The target is a lasso peptide biosynthesis PqqD family chaperone.

Target sequence: MALHLRPDASTTDTEYGTVLLDEATGRYWQLNATASLALRTLLAGGTVDQAADALTEGYAVDAERARADVERLLTGMRAAKVVRG

Starting minibinder sequence: SEKSMKKFFKSLLKMFKKLMHANREEILKLLEEQEKKAKSKEQKEALMNFIKWVIENSKDEELKEILREYLKKLEAQQ

This is the structural model for those sequences.
């Protein structure tokens, strides 16, 4: 059930957030700090609930919003075809 | 000529990591060097988008001010 980047996708962390690059096409996405934390948690093998908990603990975001943000991130990454799992 | 977005993007990110420790003169030099590398329309657009992203996410008001002025210059050149 763990989320994985597809082989042609990569991430680069910066102090402004994370950049996700599709190396095959050159398409990219700029992820802010909360999206970056959520993505790192999921790629490390965390669940949606664990990523949402990380957002709630790290930012002024309640649990319902945190979960919605994580699910929105997942939906977007799957639609962009940069992840599997 | 090869206009790889991958190479340009990595160069762009390296430059933005340096901005945190740079004074005004160094910020302008870094931006000008990166602008010079932006050969394609797509690369120029990526530079402008990254500047906007830093403006939205940085807490350094001096950096944001410099970047806003630089962004105006780039937009005027289109």
């Amino acid at each position: 059930m763990a989320l994985h980047l597809r082989p042609d996708a990569s991430t680069t962390d910066t102090e402004y957030g994370t950049v996700l690059l599709d190396e095959a096409t050159g398409r990219y996405w700029q992820l802010n700090a909360t999206a970056s934390l959520a993505l790192r948690t999921l790629l490390a093998g965390g669940t949606v609930d664990q990523a949402a908990d990380a957002l709630t603990e790290g930012y002024a975001v309640d649990a319902e919003r945190a979960r919605a943000d994580v699910e929105r991130l997942l939906t977007g990454m799957r639609a962009a075809k940069v992840v599997r799992g | 000529s090869e206009k790889s977005m991958k190479k340009f993007f990595k160069s762009l990110l390296k430059m933005f990591k340096k901005l945190m420790h740079a004074n005004r003169e160094e910020i302008l030099k870094l931006l000008e060097e990166q602008e010079k590398k932006a050969k394609s329309k797509e690369q120029k657009e990526a530079l402008m988008n990254f500047i906007k992203w830093v403006i939205e996410n940085s807490k350094d008001e001096e950096l944001k001010e410099i970047l806003r002025e630089y962004l105006k210059k780039l937009e005027a050149q289109q």

All structures and binding effects described here are computed predictions, not measurements.

## Candidate 1: V54K and L63I

The V54K/L63I variant, set against the starting sequence, is a weaker predicted binder. Binder Val54, in helix 3, originally rests against target Tyr16, which Leu63 in binder helix 4 only grazes. The variant cannot be placed reliably, perhaps because a charge replaces a nonpolar contact. The starting sequence remains the working design.

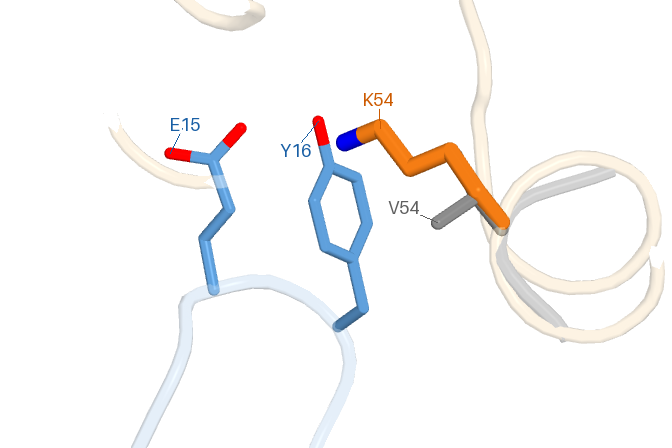
V54K overlaid on the earlier pose near target Glu15 and Tyr16, with the old side chain gray, the new one orange and target residues blue. Only one of the repeated predictions is pictured each time, with dashes for its possible hydrogen bonds; the text goes by what most predictions agree on, which may be fewer bonds.

## Candidate 2: F16D and F50S

Swap in F16D and F50S, and predicted binding ends up far weaker. Beforehand, binder Phe50 lies against target Val19, Tyr28 and Gln30, while binder Phe16 skims target Tyr16. No dependable binding mode remains, plausibly because two small polar residues cannot replace the nonpolar surface of the rings.

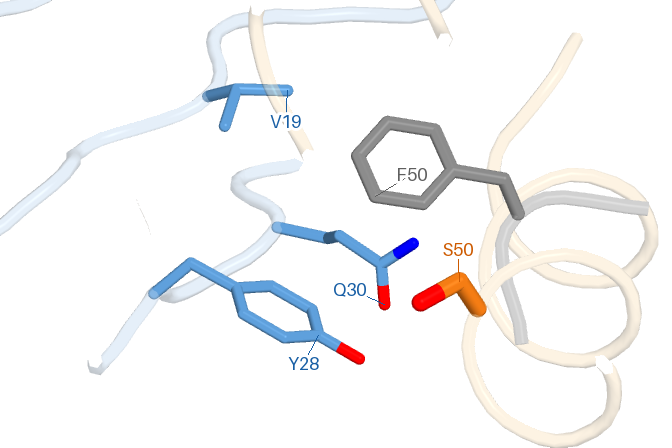
F50S overlaid on the earlier pose, with target Val19, Tyr28 and Gln30.

## Candidate 3: W53N and V54L

With W53N and V54L, affinity is expected to decrease. Binder Trp53 spans target Tyr16 through Val19 and reaches Gln30, with its neighbor Val54 also meeting Tyr16. The new contacts are uncertain, but asparagine probably covers too little of this patch.

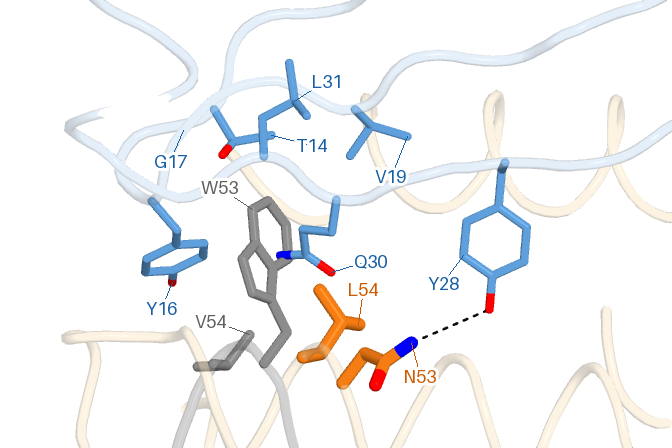
W53N and V54L among target residues including Tyr16, Val19 and Gln30.

## Candidate 4: F9Y and E45D

Against the working design, F9Y with E45D is predicted to be weaker. Binder Phe9, in helix 1, contacts target Val19, Leu21 and Tyr28, whereas binder Glu45 hardly reaches Tyr28. A hydroxyl may be unwelcome on this nonpolar patch, although the variant's placement is unresolved and neither mutation is tested alone.

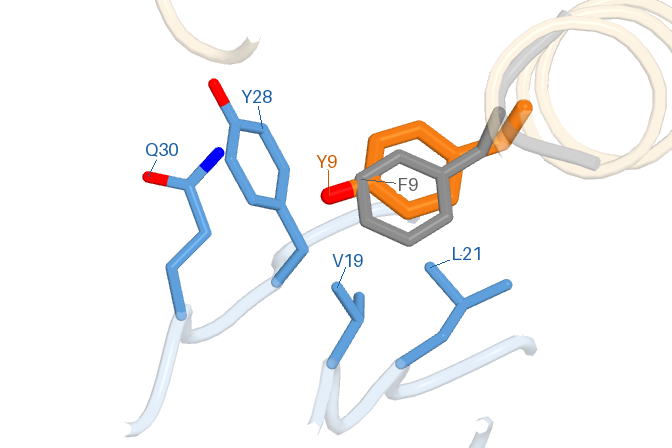
F9Y with target Val19, Leu21, Tyr28 and Gln30.

## Candidate 5: F16V

The F16V variant is a stronger predicted binder than the working design. Where phenylalanine only brushes target Tyr16 from helix 1, valine settles against it, although binder Phe9 loses target Val19. The compact nonpolar side chain seems to fit better beside the tyrosine ring. F16V is carried forward.

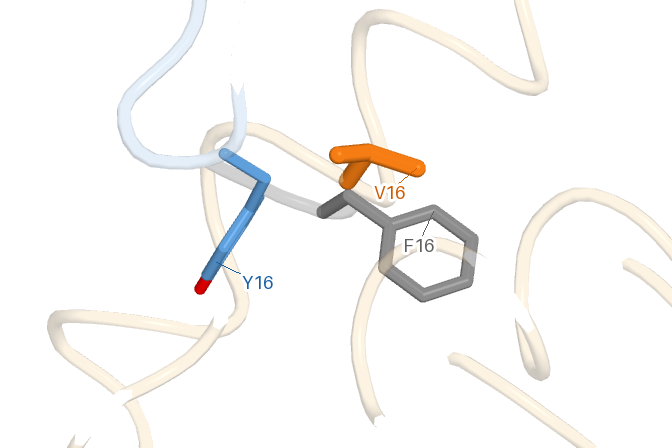
F16V beside target Tyr16.

## Candidate 6: W53D

Introduce W53D, and the binder is predicted to end up far weaker. The indole that covers target Tyr16 through Val19 and Gln30 is gone, and no reliable complex emerges. Aspartate probably both leaves a gap and brings a charge that is costly to bury.

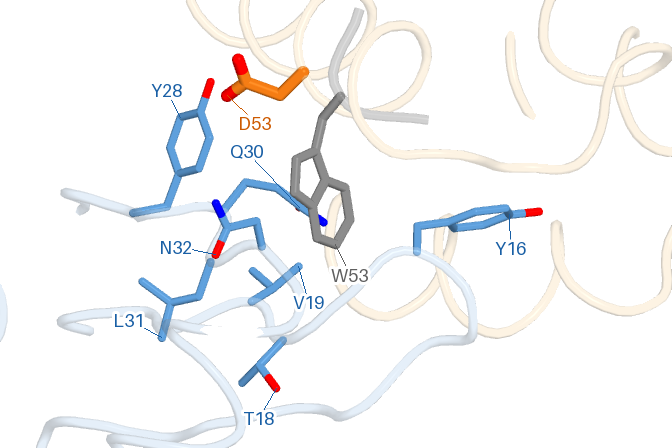
W53D among target residues including Tyr16, Val19 and Gln30.

## Candidate 7: N49L

With N49L, predicted affinity decreases. Binder Asn49, in helix 3, makes a hydrogen bond to target Tyr28 and a backbone hydrogen bond to target Gln30. Leucine retains only faint contact with either, suggesting that the polar amide matters more here than bulk.

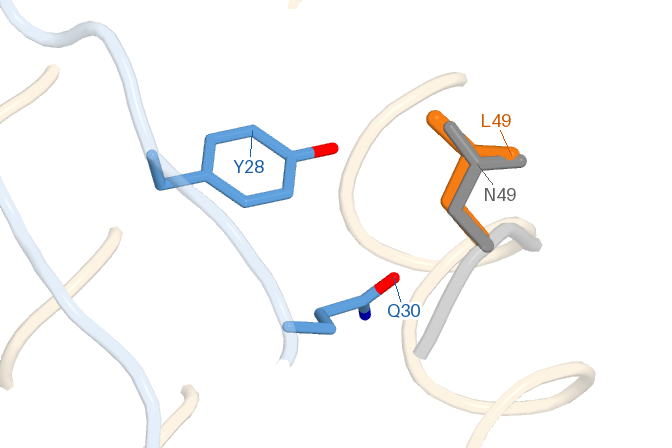
N49L with target Tyr28 and Gln30.

## Candidate 8: W53A

Compared with the working design, W53A is far weaker in predicted binding. A methyl group cannot reproduce the indole's reach across target Tyr16, Val19 and Gln30, and the binder's position becomes uncertain. Since alanine is neutral, losing the ring appears damaging even without an added charge.

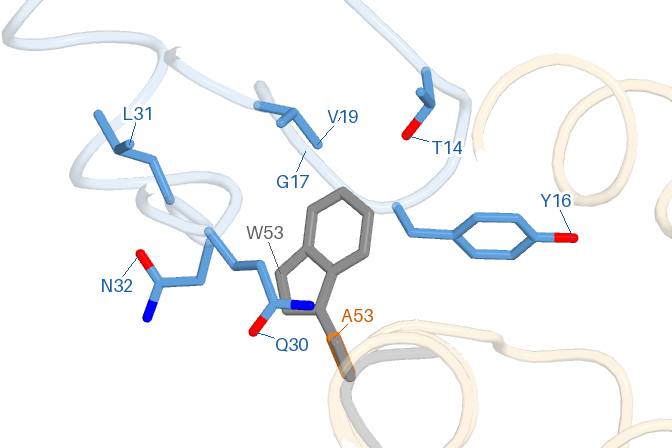
W53A overlaid on the earlier pose, with target residues including Tyr16, Gly17, Val19 and Gln30.

## Candidate 9: F50I and W53F

The F50I/W53F variant is modelled as a weaker binder than the working design. Binder Ile50 loses target Tyr28 and scarcely reaches Val19 and Gln30. Binder Phe53 keeps target Tyr16, Gly17 and Gln30 and gains Leu31, but gives up Thr18 and Val19. Hydrophobicity alone seems insufficient for this pair, as both replacements retreat from target Val19.

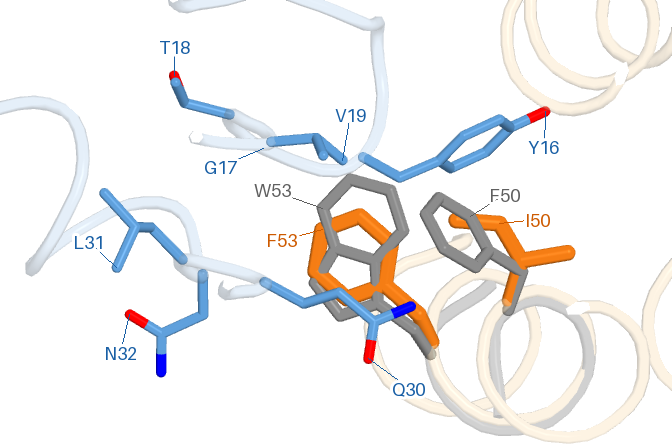
W53F and F50I with target residues including Tyr16, Val19, Gln30 and Leu31.

## Candidate 10: L13F

Swap in L13F, and computed binding ends up weaker. Both side chains contact target Thr12 and Val19 from helix 1, so the contacts do not explain the loss.

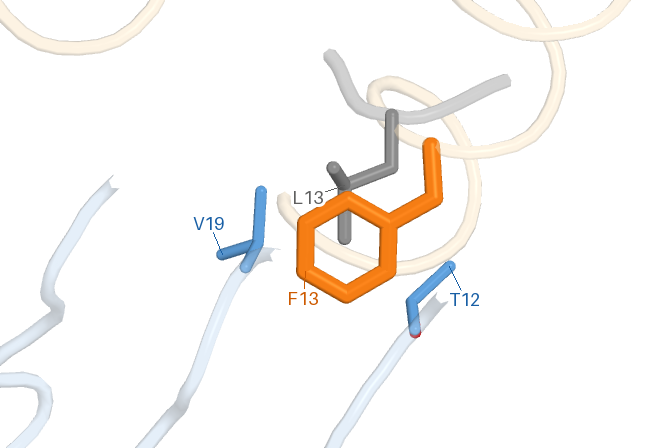
L13F with target Thr12 and Val19.

## Candidate 11: N49K and F50Q

With N49K and F50Q, affinity is expected to fall sharply. The mutations replace both the amide bonded to target Tyr28 and the ring lying against target Val19, Tyr28 and Gln30, and the variant finds no convincing placement. Either loss could contribute.

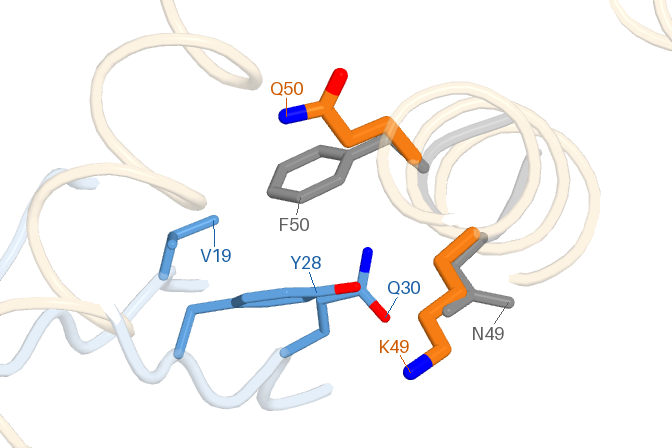
F50Q and N49K overlaid on the earlier pose, with target Val19, Tyr28 and Gln30.

## Candidate 12: V16A and F50L

Relative to the working design, V16A with F50L is predicted to be weaker. Binder Ala16 only grazes target Tyr16, while binder Leu50 loses target Val19 and Tyr28 and hardly meets Gln30. Binder Phe9 also shifts from target Leu21 to Val19. Both smaller side chains probably leave the interface underfilled.

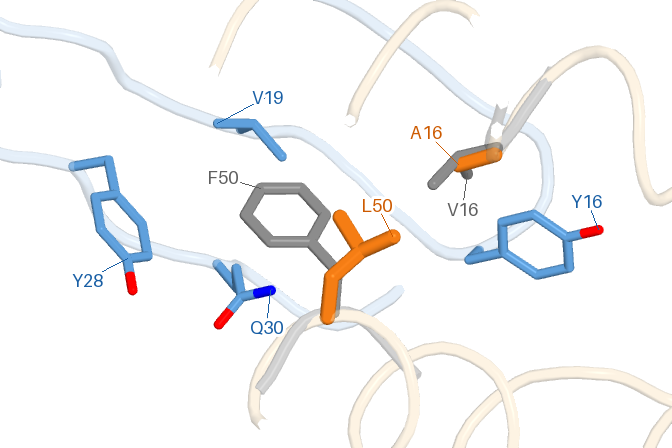
F50L and V16A with target Tyr16, Val19, Tyr28 and Gln30.

## Candidate 13: E2N and K6V

The E2N/K6V variant, set against the working design, is a stronger predicted binder. Early in binder helix 1, Glu2 only skirts target loop residues Ala24 and Thr25, whereas asparagine sits against both and hydrogen-bonds to the Ala24 backbone. Binder Val6 still contacts target Glu23, and binder Lys10 takes over the salt bridge from Lys6. The gain may come from engaging the loop while preserving a charge pair, though neither mutation is isolated. Both are carried forward.

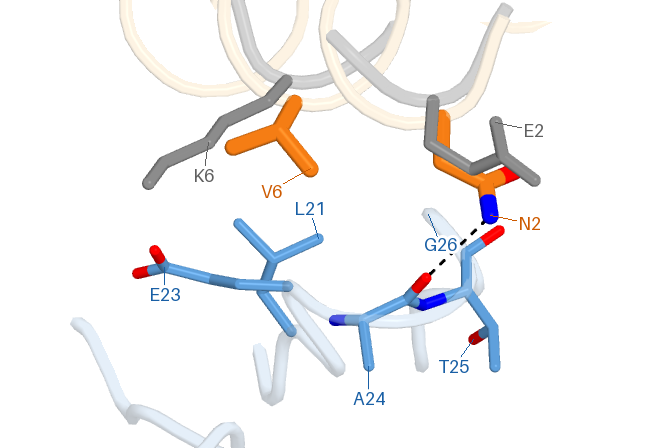
E2N and K6V with target Leu21 and Glu23 through Gly26.

## Candidate 14: N57D

Introduce N57D, and predicted binding ends up far weaker. Both residues lie against target Tyr16 from helix 3, so the contacts offer no explanation. Their similar shapes implicate the added negative charge, which may be costly to shield from water.

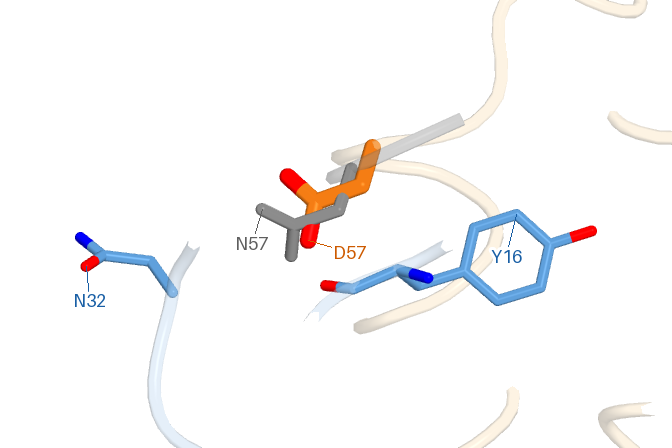
N57D with target Tyr16 and Asn32.

## Candidate 15: K17I and F50Y

With K17I and F50Y, predicted affinity drops steeply. Binder Lys17 leans on target Thr14, whereas isoleucine only brushes Thr12 and Thr14, and binder Val16 loses Thr14 too. Binder Tyr50 keeps target Val19 and Tyr28 but loses Gln30. A loosened helix 1, a poorly accommodated hydroxyl or both may be responsible.

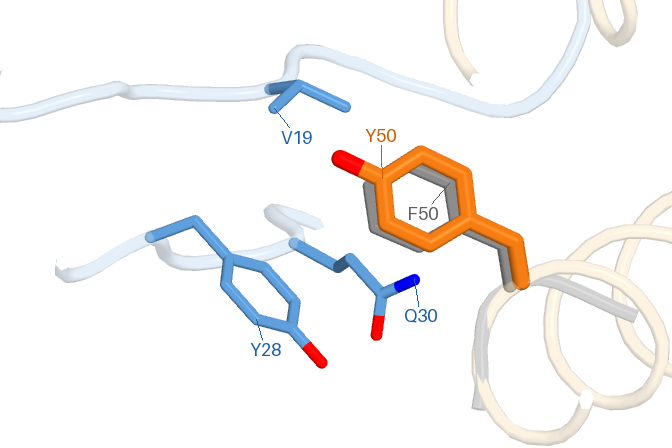
F50Y with target Val19, Tyr28 and Gln30.

## Candidate 16: N2Q and N57D

Against the working design, N2Q with N57D is computed to be far weaker. Binder Gln2 retains target Thr25 but loses the hydrogen bond to Ala24, and binder Asp57 stays against target Tyr16. Elsewhere, binder Trp53 gains a hydrogen bond to the Tyr16 backbone, while binder Asn49 loses its backbone bond to target Gln30. Because N57D alone causes a large predicted loss, the effect of N2Q is unclear.

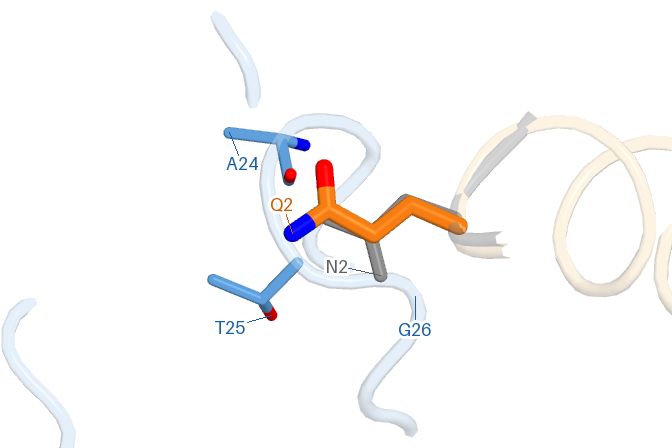
N2Q with target Ala24, Thr25 and Gly26.

## Candidate 17: F9V and L63Q

The F9V/L63Q variant is a stronger predicted binder than the working design. Binder Val9 preserves the contacts with target Leu21 and Tyr28, and binder Gln63 turns a marginal contact with target Tyr16 into a hydrogen bond. Binder Met5 and Lys10 now reach target Gly26 and Leu21, respectively, while binder Trp53 trades target Thr18 for a hydrogen bond to the Leu31 backbone. Valine may let helix 1 settle closer while glutamine gives the tyrosine a polar partner, but their contributions cannot be separated. Both are carried forward.

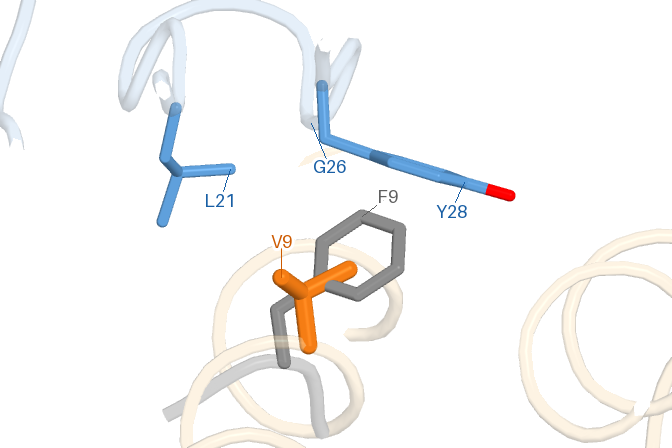
F9V with target Leu21, Gly26 and Tyr28.

## Candidate 18: N57G

Swap in N57G, and the variant is predicted to bind about as well as the working design. Binder Asn57 contacts target Tyr16 and Asn32, whereas glycine only skims Glu15 and Tyr16. New contacts from binder Met20 to target Tyr16 and from binder Trp53 to target Thr18 may compensate. The amide thus seems dispensable, supporting charge as the problem with N57D. The mutation is not retained.

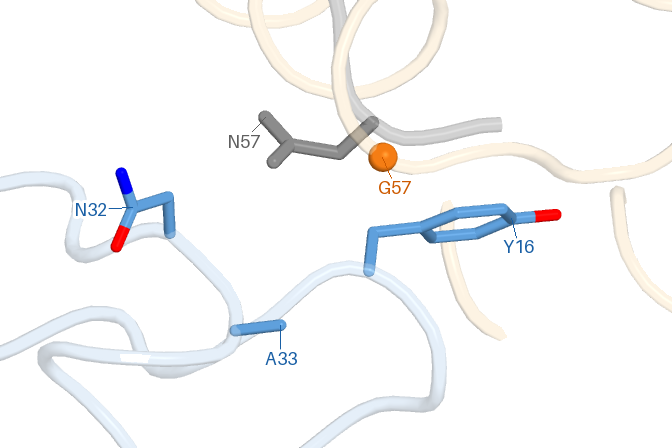
N57G with target Tyr16, Asn32 and Ala33.

## The resulting design

The best design overall is candidate 17, which carries E2N, K6V, F9V, F16V and L63Q. It is predicted to bind far more strongly than the start, through a confidently modelled interface.

Final sequence: SNKSMVKFVKSLLKMVKKLMHANREEILKLLEEQEKKAKSKEQKEALMNFIKWVIENSKDEEQKEILREYLKKLEAQQ

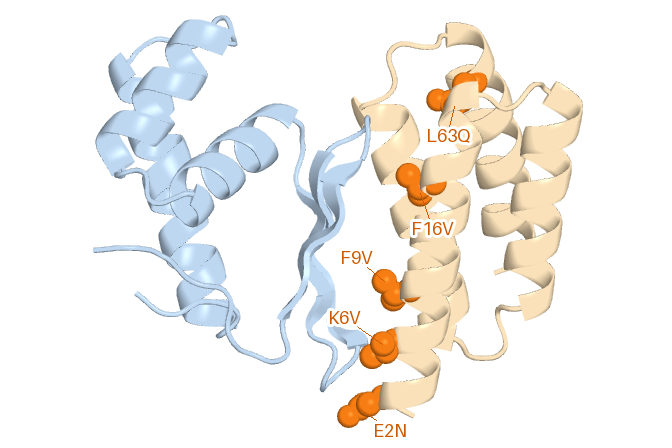
The final complex, with the target pale blue, the binder pale orange and side chains that differ from the start as orange spheres.

The predictions favor an aromatic core on binder helix 3, with Phe50 and Trp53 covering the target strands around Val19, Tyr28 and Gln30, beside a hydrogen-bonding Asn49. On binder helix 1, they favor moderately sized aliphatic residues: Leu13 against target Thr12 and Val19, and Val16 against target Thr14 and Tyr16. Two further preferences are supported only as pairs: binder Asn2 with Val6 at the target's Glu23 to Thr25 loop, where binder Lys10 supplies the salt bridge, and binder Val9 with Gln63, whose amide bonds to target Tyr16.

On the binder, the predictions disfavor shrinking Trp53, or placing leucine at 49, phenylalanine at 13 or aspartate at 57, where glycine is tolerated. Every candidate that replaces Phe50 also loses predicted affinity, although each carries a second mutation.